Scientist: The target is a bacterial arsenate reductase: MSMQLICTKTCGTCRKAVALLEDKGIAFEYREYRKDPLSKEELLDVLRKLGVGPREVLRTRDANKLGLRGDESDAELIDLMAEHPMLLQRPIGIVGEKAALGRPPEALLEIV

The starting design is a 70-residue minibinder: HHHHHQQEEEEEREEDREYLRERLRELRRLAAAGERGSRRYRRLLRMYRNFARKARAAGAWTDEDEQQQQ

Backbone model:
């Protein structure tokens, strides 16, 4: 199965993830999520596969810049992440019913 | 190494500028659609202002950037 790799061009960790997958000969489909954002439904599906809540994949640097105070509910965070894609931590790999956060990038190898 | 750190900082500033451009376009679209009084517009404007203030302090955003974005 081919991996869906959720990444953005300006992310150094994403570039390292791409280099790793290419070095290992692992096929993937690149999704530039800041230009092609995940819908709320897609985000919920990713969180389910990762086995985490939205706060565990929240980029706190950007949340602070947006003025989030840390008391947002999971539902509020999911809505905010759908509207503000930069809040989502990356890279994320998806293969079938498995997903992994690529921090470090080698974690992506666990779901292939 | 040190080059990767400096490159990552510049890339983060460019990400911030890209986000602010996109958000400002959305705010202007909502305003043109008559949504300036809506709760959604007010929330987005507050979030934009907070982000822009921090980006300005970091040298990533300027008054010219704000005036020229569409």
């Amino acid at each position: 199965m081919s991996m869906q790799l959720i990444c953005t061009k300006t992310c150094g960790t994403c570039r390292k993830a791409v280099a790793l997958l290419e070095d290992k000969g692992i096929a993937f489909e690149y999704r530039e999520y800041r230009k092609d954002p995940l819908s709320k439904e897609e985000l919920l599906d990713v969180l389910r596969k990762l086995g985490v809540g939205p706060r565990e994949v929240l980029r706190t640097r950007d949340a602070n810049k947006l003025g989030l105070r840390g008391d947002e509910s999971d539902a509020e965070l999911i809505d905010l992440m759908a509207e503000h894609p930069m809040l989502l931590q990356r890279p994320i790999g998806i293969v079938g019913e498995k997903a992994a956060l690529g921090r470090p990038p080698e974690a992506l190898l666990e779901i292939v | 190494h040190h080059h990767h750190h400096q490159q990552e900082e510049e890339e983060e500033r460019e990400e911030d500028r890209e986000y602010l451009r996109e958000r400002l376009r959305e705010l202007r679209r909502l305003a043109a659609a008559g949504e300036r009084g809506s709760r959604r517009y007010r929330r987005l404007l507050r979030m934009y202002r907070n982000f822009a203030r921090k980006a300005r302090a970091a040298g990533a955003w300027t008054d010219e950037d704000e005036q020229q974005q569409q």

How does it sit on the target?

Colleague: Every structure and effect on binding here comes from computation, not experiment. On the binder's first helix, E11, E15, D16 and E22 pair with basic target residues. The binder's Y19 joins M47 and F51, from its second helix, against a largely nonpolar target patch of L66, L80, H84 and M86.

Scientist: Binder D16 forms salt bridges with target R61 and K65, close to the target's acidic D62. Does D16L reduce predicted binding?

Colleague: Yes, sharply. The mutant has no reliable pose. Leucine cannot pair with either positive charge, which probably outweighs any relief from repulsion by target D62.

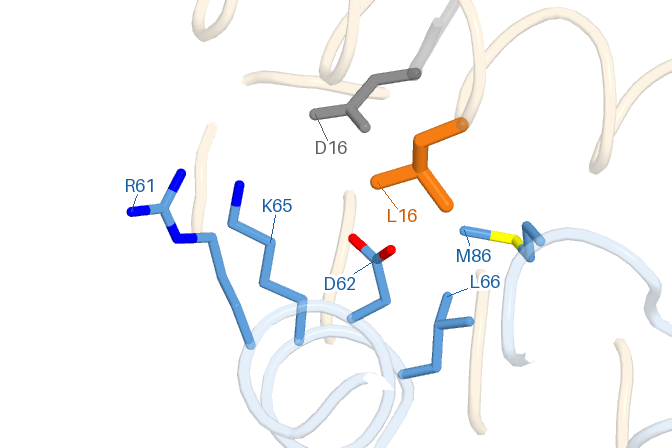
D16L beside target R61, D62 and K65, with the old side chain gray, the new one orange and target residues blue. Dashes in these pictures mark polar contacts in a single prediction; the discussion ignores those that don't recur across predictions.

Scientist: Binder E22 makes a salt bridge with target K35. Is E22K beneficial, detrimental or neutral?

Colleague: Neutral, as modelled. The lysine finds no lasting partner, and binder D16 loses its bridge to target R61. The pairing with target K35 seems dispensable. The starting design remains the incumbent, the best so far.

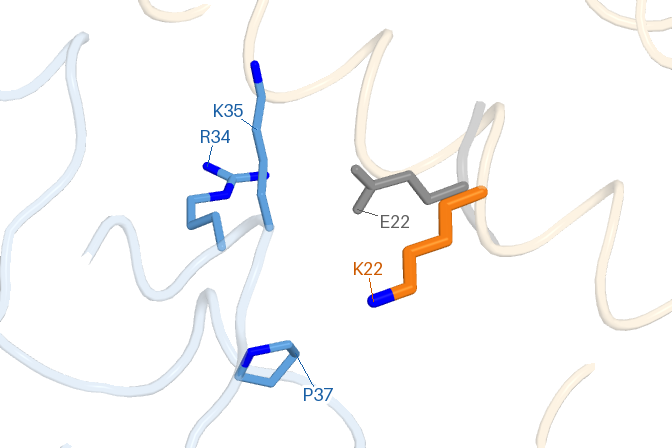
E22K with target R34, K35 and P37.

Scientist: On the second helix, binder N50 hydrogen-bonds to the backbone of target K65. Is N50D favourable or unfavourable for binding?

Colleague: Unfavourable, by prediction. The pose shifts, leaving the aspartate near the like-charged target E110. Aspartate lacks asparagine's hydrogen-bond donor, which may be why the original arrangement gives way.

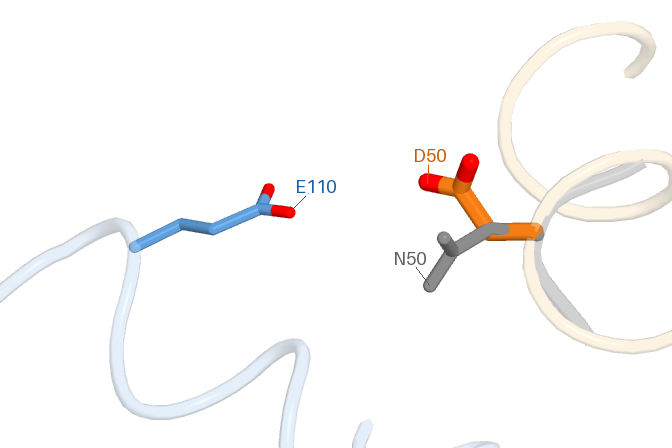
N50D near target E110, with the old binder laid onto the new pose.

Scientist: Back to binder D16 and its bridges to target R61 and K65. True or false: D16W changes binding very little.

Colleague: False; predicted binding deteriorates, though less than with leucine. The placement is uncertain, so contacts cannot explain that difference. Both substitutions remove the negative charge, the likely shared cost.

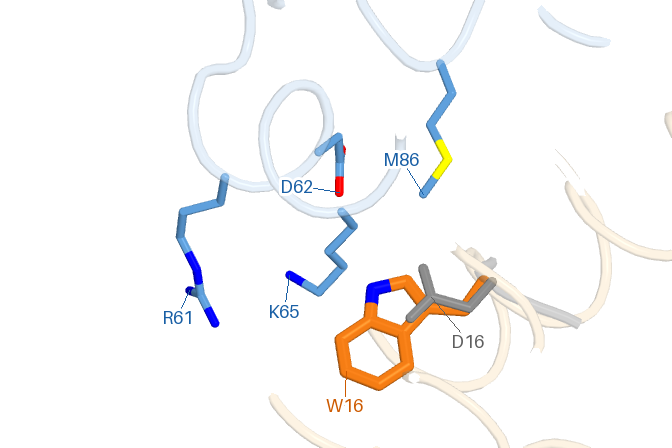
D16W among target R61, D62, K65 and M86.

Scientist: Binder E12, on the first helix, only grazes target R61. Does E12D reduce binding?

Colleague: Yes, it is predicted to, and no dependable pose emerges. So light a contact hardly explains the loss, although the shorter acid might reach the target's arginines less easily.

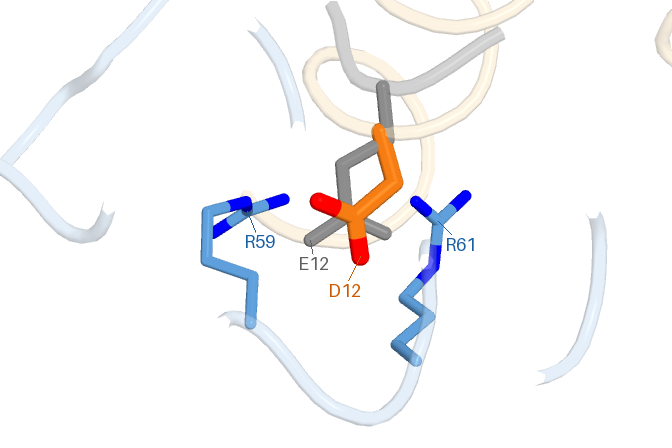
E12D with target R59 and R61.

Scientist: Binder E15 lies against target T10 and R34, hydrogen-bonds to both and pairs with target R90. Binder F51 rests on target K65, L66 and M86, with a backbone hydrogen bond to that lysine. Which label fits E15Q/F51V: beneficial, detrimental or neutral?

Colleague: Detrimental, with a large predicted loss and no settled pose. Glutamine drops a charge and valine offers much less nonpolar surface. Either could matter, and this mutant cannot separate them.

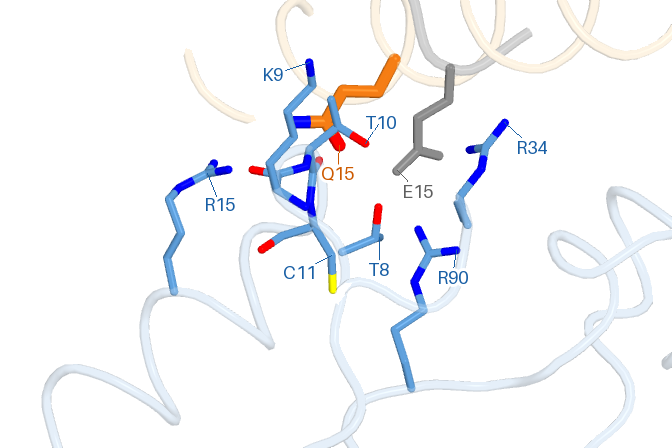
E15Q near target T10, R34 and R90, with the mutant laid onto the earlier pose.

Scientist: Binder L44, on the second helix, leans against target E83. Is L44Y favourable or unfavourable?

Colleague: Strongly unfavourable, as computed. The binder cannot be placed with confidence. Perhaps the larger, rigid ring does not fit where leucine meets the target.

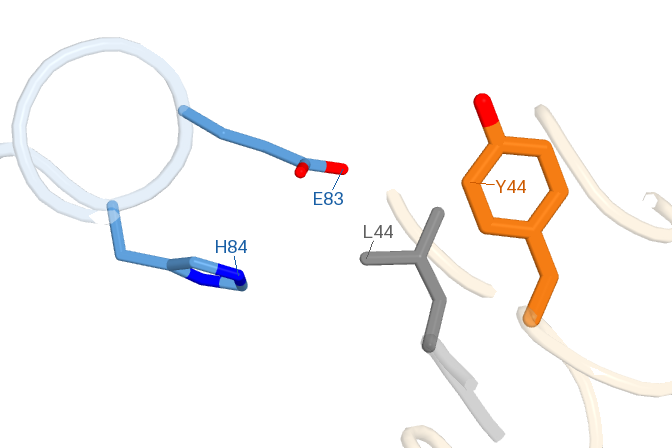
L44Y near target E83 and H84, with the mutant overlaid on the earlier pose.

Scientist: Binder E11 pairs with target R15, while binder A58, on the second helix, has no regular partner. True or false: E11D/A58E makes little difference.

Colleague: False; predicted binding improves. Binder D11 keeps the bridge and also touches target T10, while binder E58 gains bridges to target R61 and K65. Better charge matching plausibly helps, but neither substitution can be credited alone. This mutant becomes the incumbent.

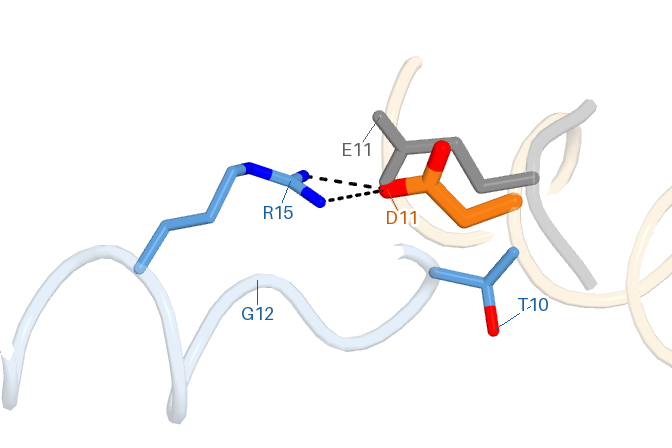
E11D with target T10, G12 and R15.

Scientist: In this incumbent, E15 bridges to target R34, R59 and R90, touches target T10 and has a backbone hydrogen bond with target R34. Does E15A reduce binding?

Colleague: No, it increases predicted binding, and E15A is carried forward. Alanine loses the bridges but keeps the backbone bond and the contact with target T10, which binder E14 now touches too. Possibly glutamate pays more to shed its water here than the bridges return.

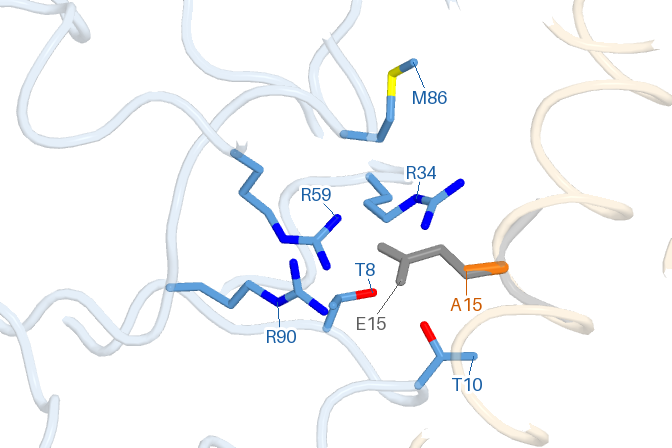
E15A among target T10, R34, R59 and R90.

Scientist: Binder M47 now sits against target L66 and H84. Would you call M47F beneficial, detrimental or neutral?

Colleague: Beneficial in the predictions, so it joins the incumbent. Phenylalanine keeps both contacts and reaches target L80, suggesting that a broad, rigid ring fills this patch better. Binder N50 also gains a hydrogen bond to the backbone of target L66, while binder K54 loses its bond to the backbone of target N64.

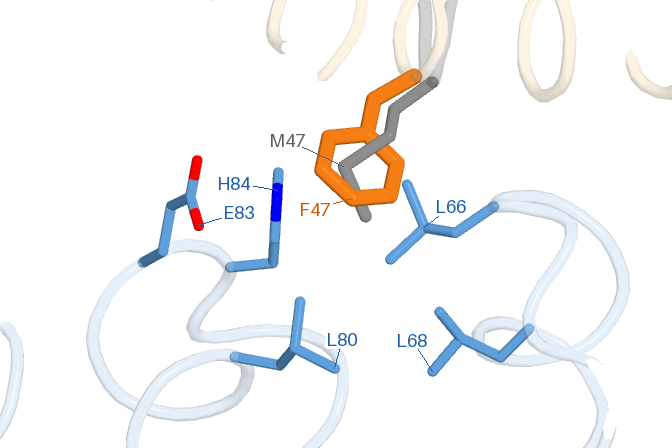
M47F with target L66, L80 and H84.

Scientist: Binder E14, on the first helix, has no persistent target contact in this incumbent. Is E14H favourable or unfavourable?

Colleague: Neither; the computed effect looks neutral. Histidine touches target T10, and binder R23 gains a hydrogen bond to the backbone of target E83. These contacts apparently add little, and the substitution is not kept.

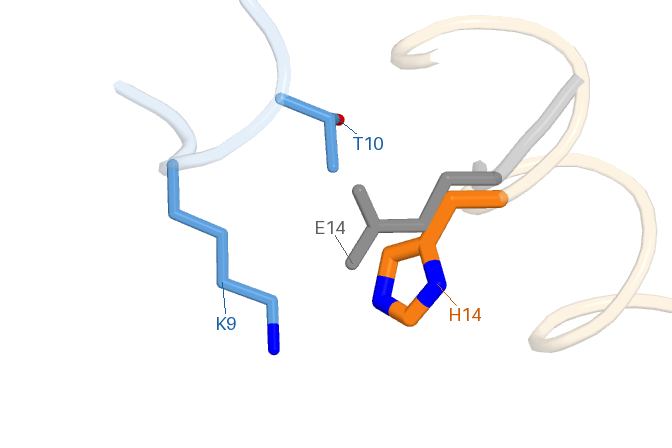
E14H beside target K9 and T10.

Scientist: Binder E22 still pairs with target K35, and binder L45, on the second helix, has no stable contact. True or false: E22D/L45R leaves binding close to the incumbent's.

Colleague: True, as predicted. Neither new residue engages the target steadily, while binder R23 gains the bond to target E83's backbone. The lost bridge again appears expendable, and the incumbent stays.

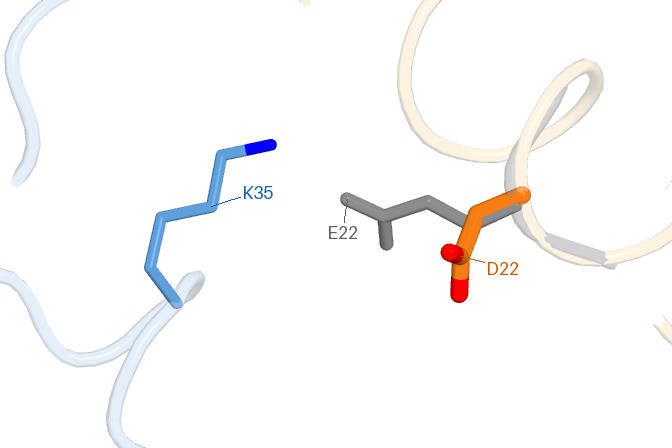
E22D with target K35.

Scientist: Binder D16 pairs with target R61 and K65, and binder F51 covers target K65, L66 and M86. Does D16Q/F51E reduce binding?

Colleague: Yes, predicted binding falls steeply, with no trustworthy pose. The mutant removes an acid from basic neighbours and puts another against a nonpolar surface. Both look costly, though their shares are unknown.

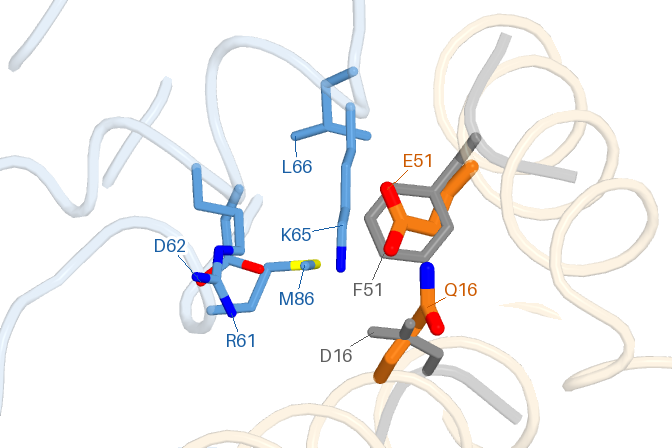
D16Q/F51E among target R61, K65, L66 and M86.

Scientist: E22D alone shortens the binder acid that reaches target K35. Beneficial, detrimental or neutral?

Colleague: Neutral by computation, and not carried forward. The bridge disappears, and binder R23 again bonds to target E83's backbone. Together with E22K, this suggests that the bridge contributes little, as is common for ion pairs exposed to water.

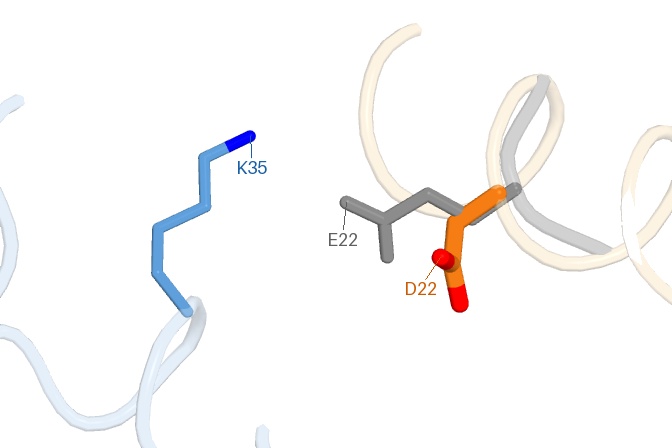
E22D beside target K35.

Scientist: Binder Y19 lies across target L66 and M86 and hydrogen-bonds to target H84. Is Y19N favourable or unfavourable?

Colleague: Very unfavourable for predicted binding, and the pose is unresolved. Asparagine can form hydrogen bonds, but it is probably too short and polar to replace the ring's packing.

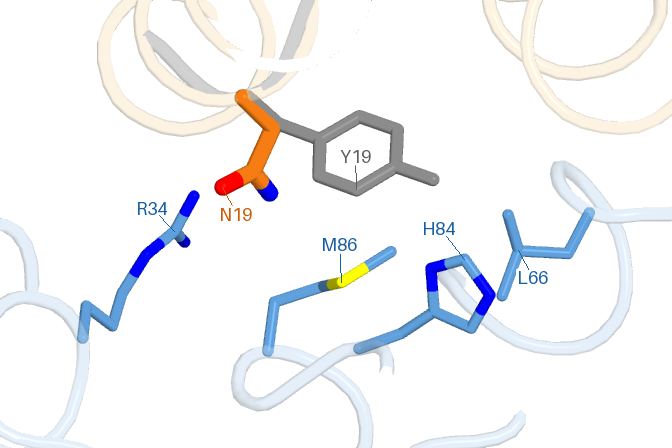
Y19N near target L66, H84 and M86, with the mutant laid onto the earlier pose.

Scientist: Alongside that tyrosine, binder F47 contacts target L66, L80 and H84. True or false: Y19L/F47G has little effect.

Colleague: False; modelled binding deteriorates greatly, without a convincing pose. Leucine lacks tyrosine's ring and hydroxyl, while glycine removes a side chain and tends to loosen helices. Lost packing is a likely cause, but it cannot be assigned to either substitution alone.

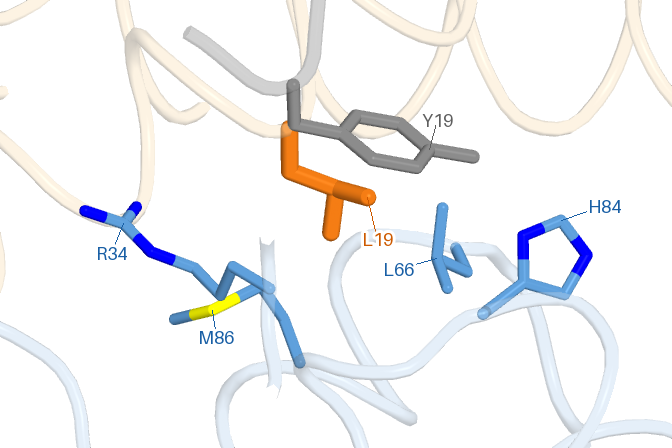
Y19L with target L66, H84 and M86.

Scientist: Binder F51 has its backbone bond to target K65 and packs against target K65, L66 and M86. Binder A55, a turn along, makes no consistent contact. Does F51I/A55L reduce binding?

Colleague: Yes, the predicted drop is large. Isoleucine still touches target K65 and L66 but loses target M86 and the backbone bond, and binder L55 finds no partner. Binder E12 stops packing against target R61 and pairs with target K65, which binder E58 releases. Binder R40 gains a bridge to target E83, and binder F47 reaches target L68. A poorer fit by the branched isoleucine may outweigh these gains, though A55L could contribute.

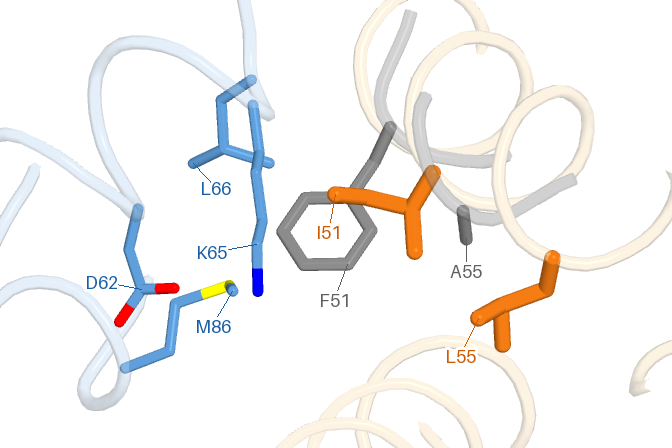
F51I/A55L with target K65, L66 and M86.

Scientist: F51R alone replaces that same binder ring over target K65, L66 and M86. Is it beneficial, detrimental or neutral?

Colleague: Severely detrimental in the predictions, with no clear placement. Arginine would bring a positive charge to nonpolar residues and a lysine. Every mutant lacking this phenylalanine fares far worse, suggesting that both its shape and its hydrophobicity matter.

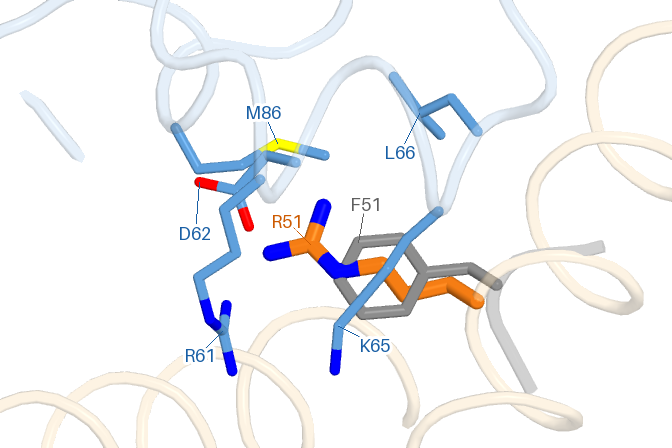
F51R near target K65, L66 and M86, with the mutant overlaid on the earlier pose.

Scientist: Binder L45 has no lasting contact with the target. Is L45R by itself favourable or unfavourable?

Colleague: Neither; predicted binding holds. Arginine finds no steady partner either, presumably because this position lies outside the interface. The incumbent is unchanged.

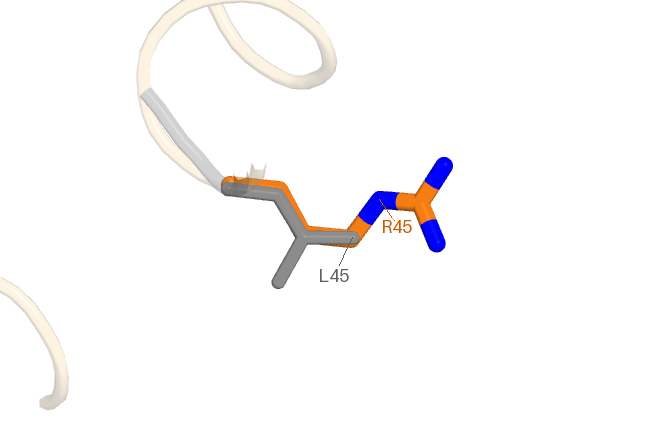
L45R, with no target residue close enough to be drawn.

Scientist: Which design is best overall?

Colleague: The one carrying E11D/E15A/M47F/A58E. Its predicted binding is far better than the starting design's, and its interface is modelled with confidence. Its sequence is: HHHHHQQEEEDEREADREYLRERLRELRRLAAAGERGSRRYRRLLRFYRNFARKARAEGAWTDEDEQQQQ

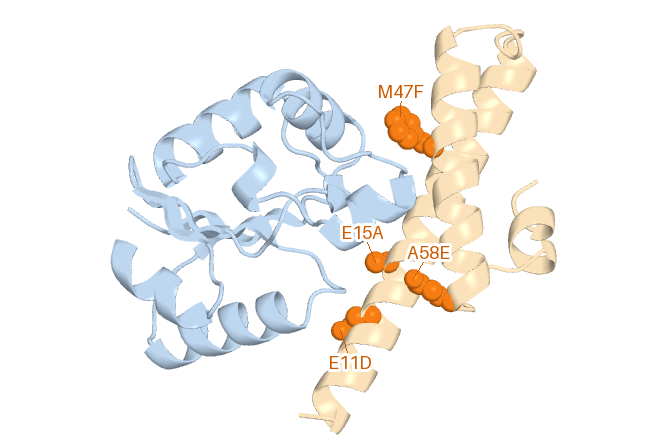
The whole final complex, with the target pale blue, the binder pale orange and side chains that differ from the start as orange spheres.

Scientist: What does this target want from a binder?

Colleague: The predictions favour aromatic side chains at binder positions 19, 47 and 51, covering target L66, L80, H84 and M86: tyrosine at the first and phenylalanine at the others. Around them, they favour binder D16 facing target R61 and K65, and glutamate over aspartate at binder position 12, which in the final complex reaches target R59, R61 and R90. Binder D11 and E58, facing target R15 and K65, are favoured as a pair. Binder position 15 does better with alanine than glutamate, despite the nearby arginines, while positions 14, 22 and 45 tolerate the substitutions tried.

On the binder, the predictions argue against trading the aromatic rings for small or charged side chains, making position 16 hydrophobic, enlarging L44 to tyrosine, or replacing the hydrogen-bond donor N50 with aspartate.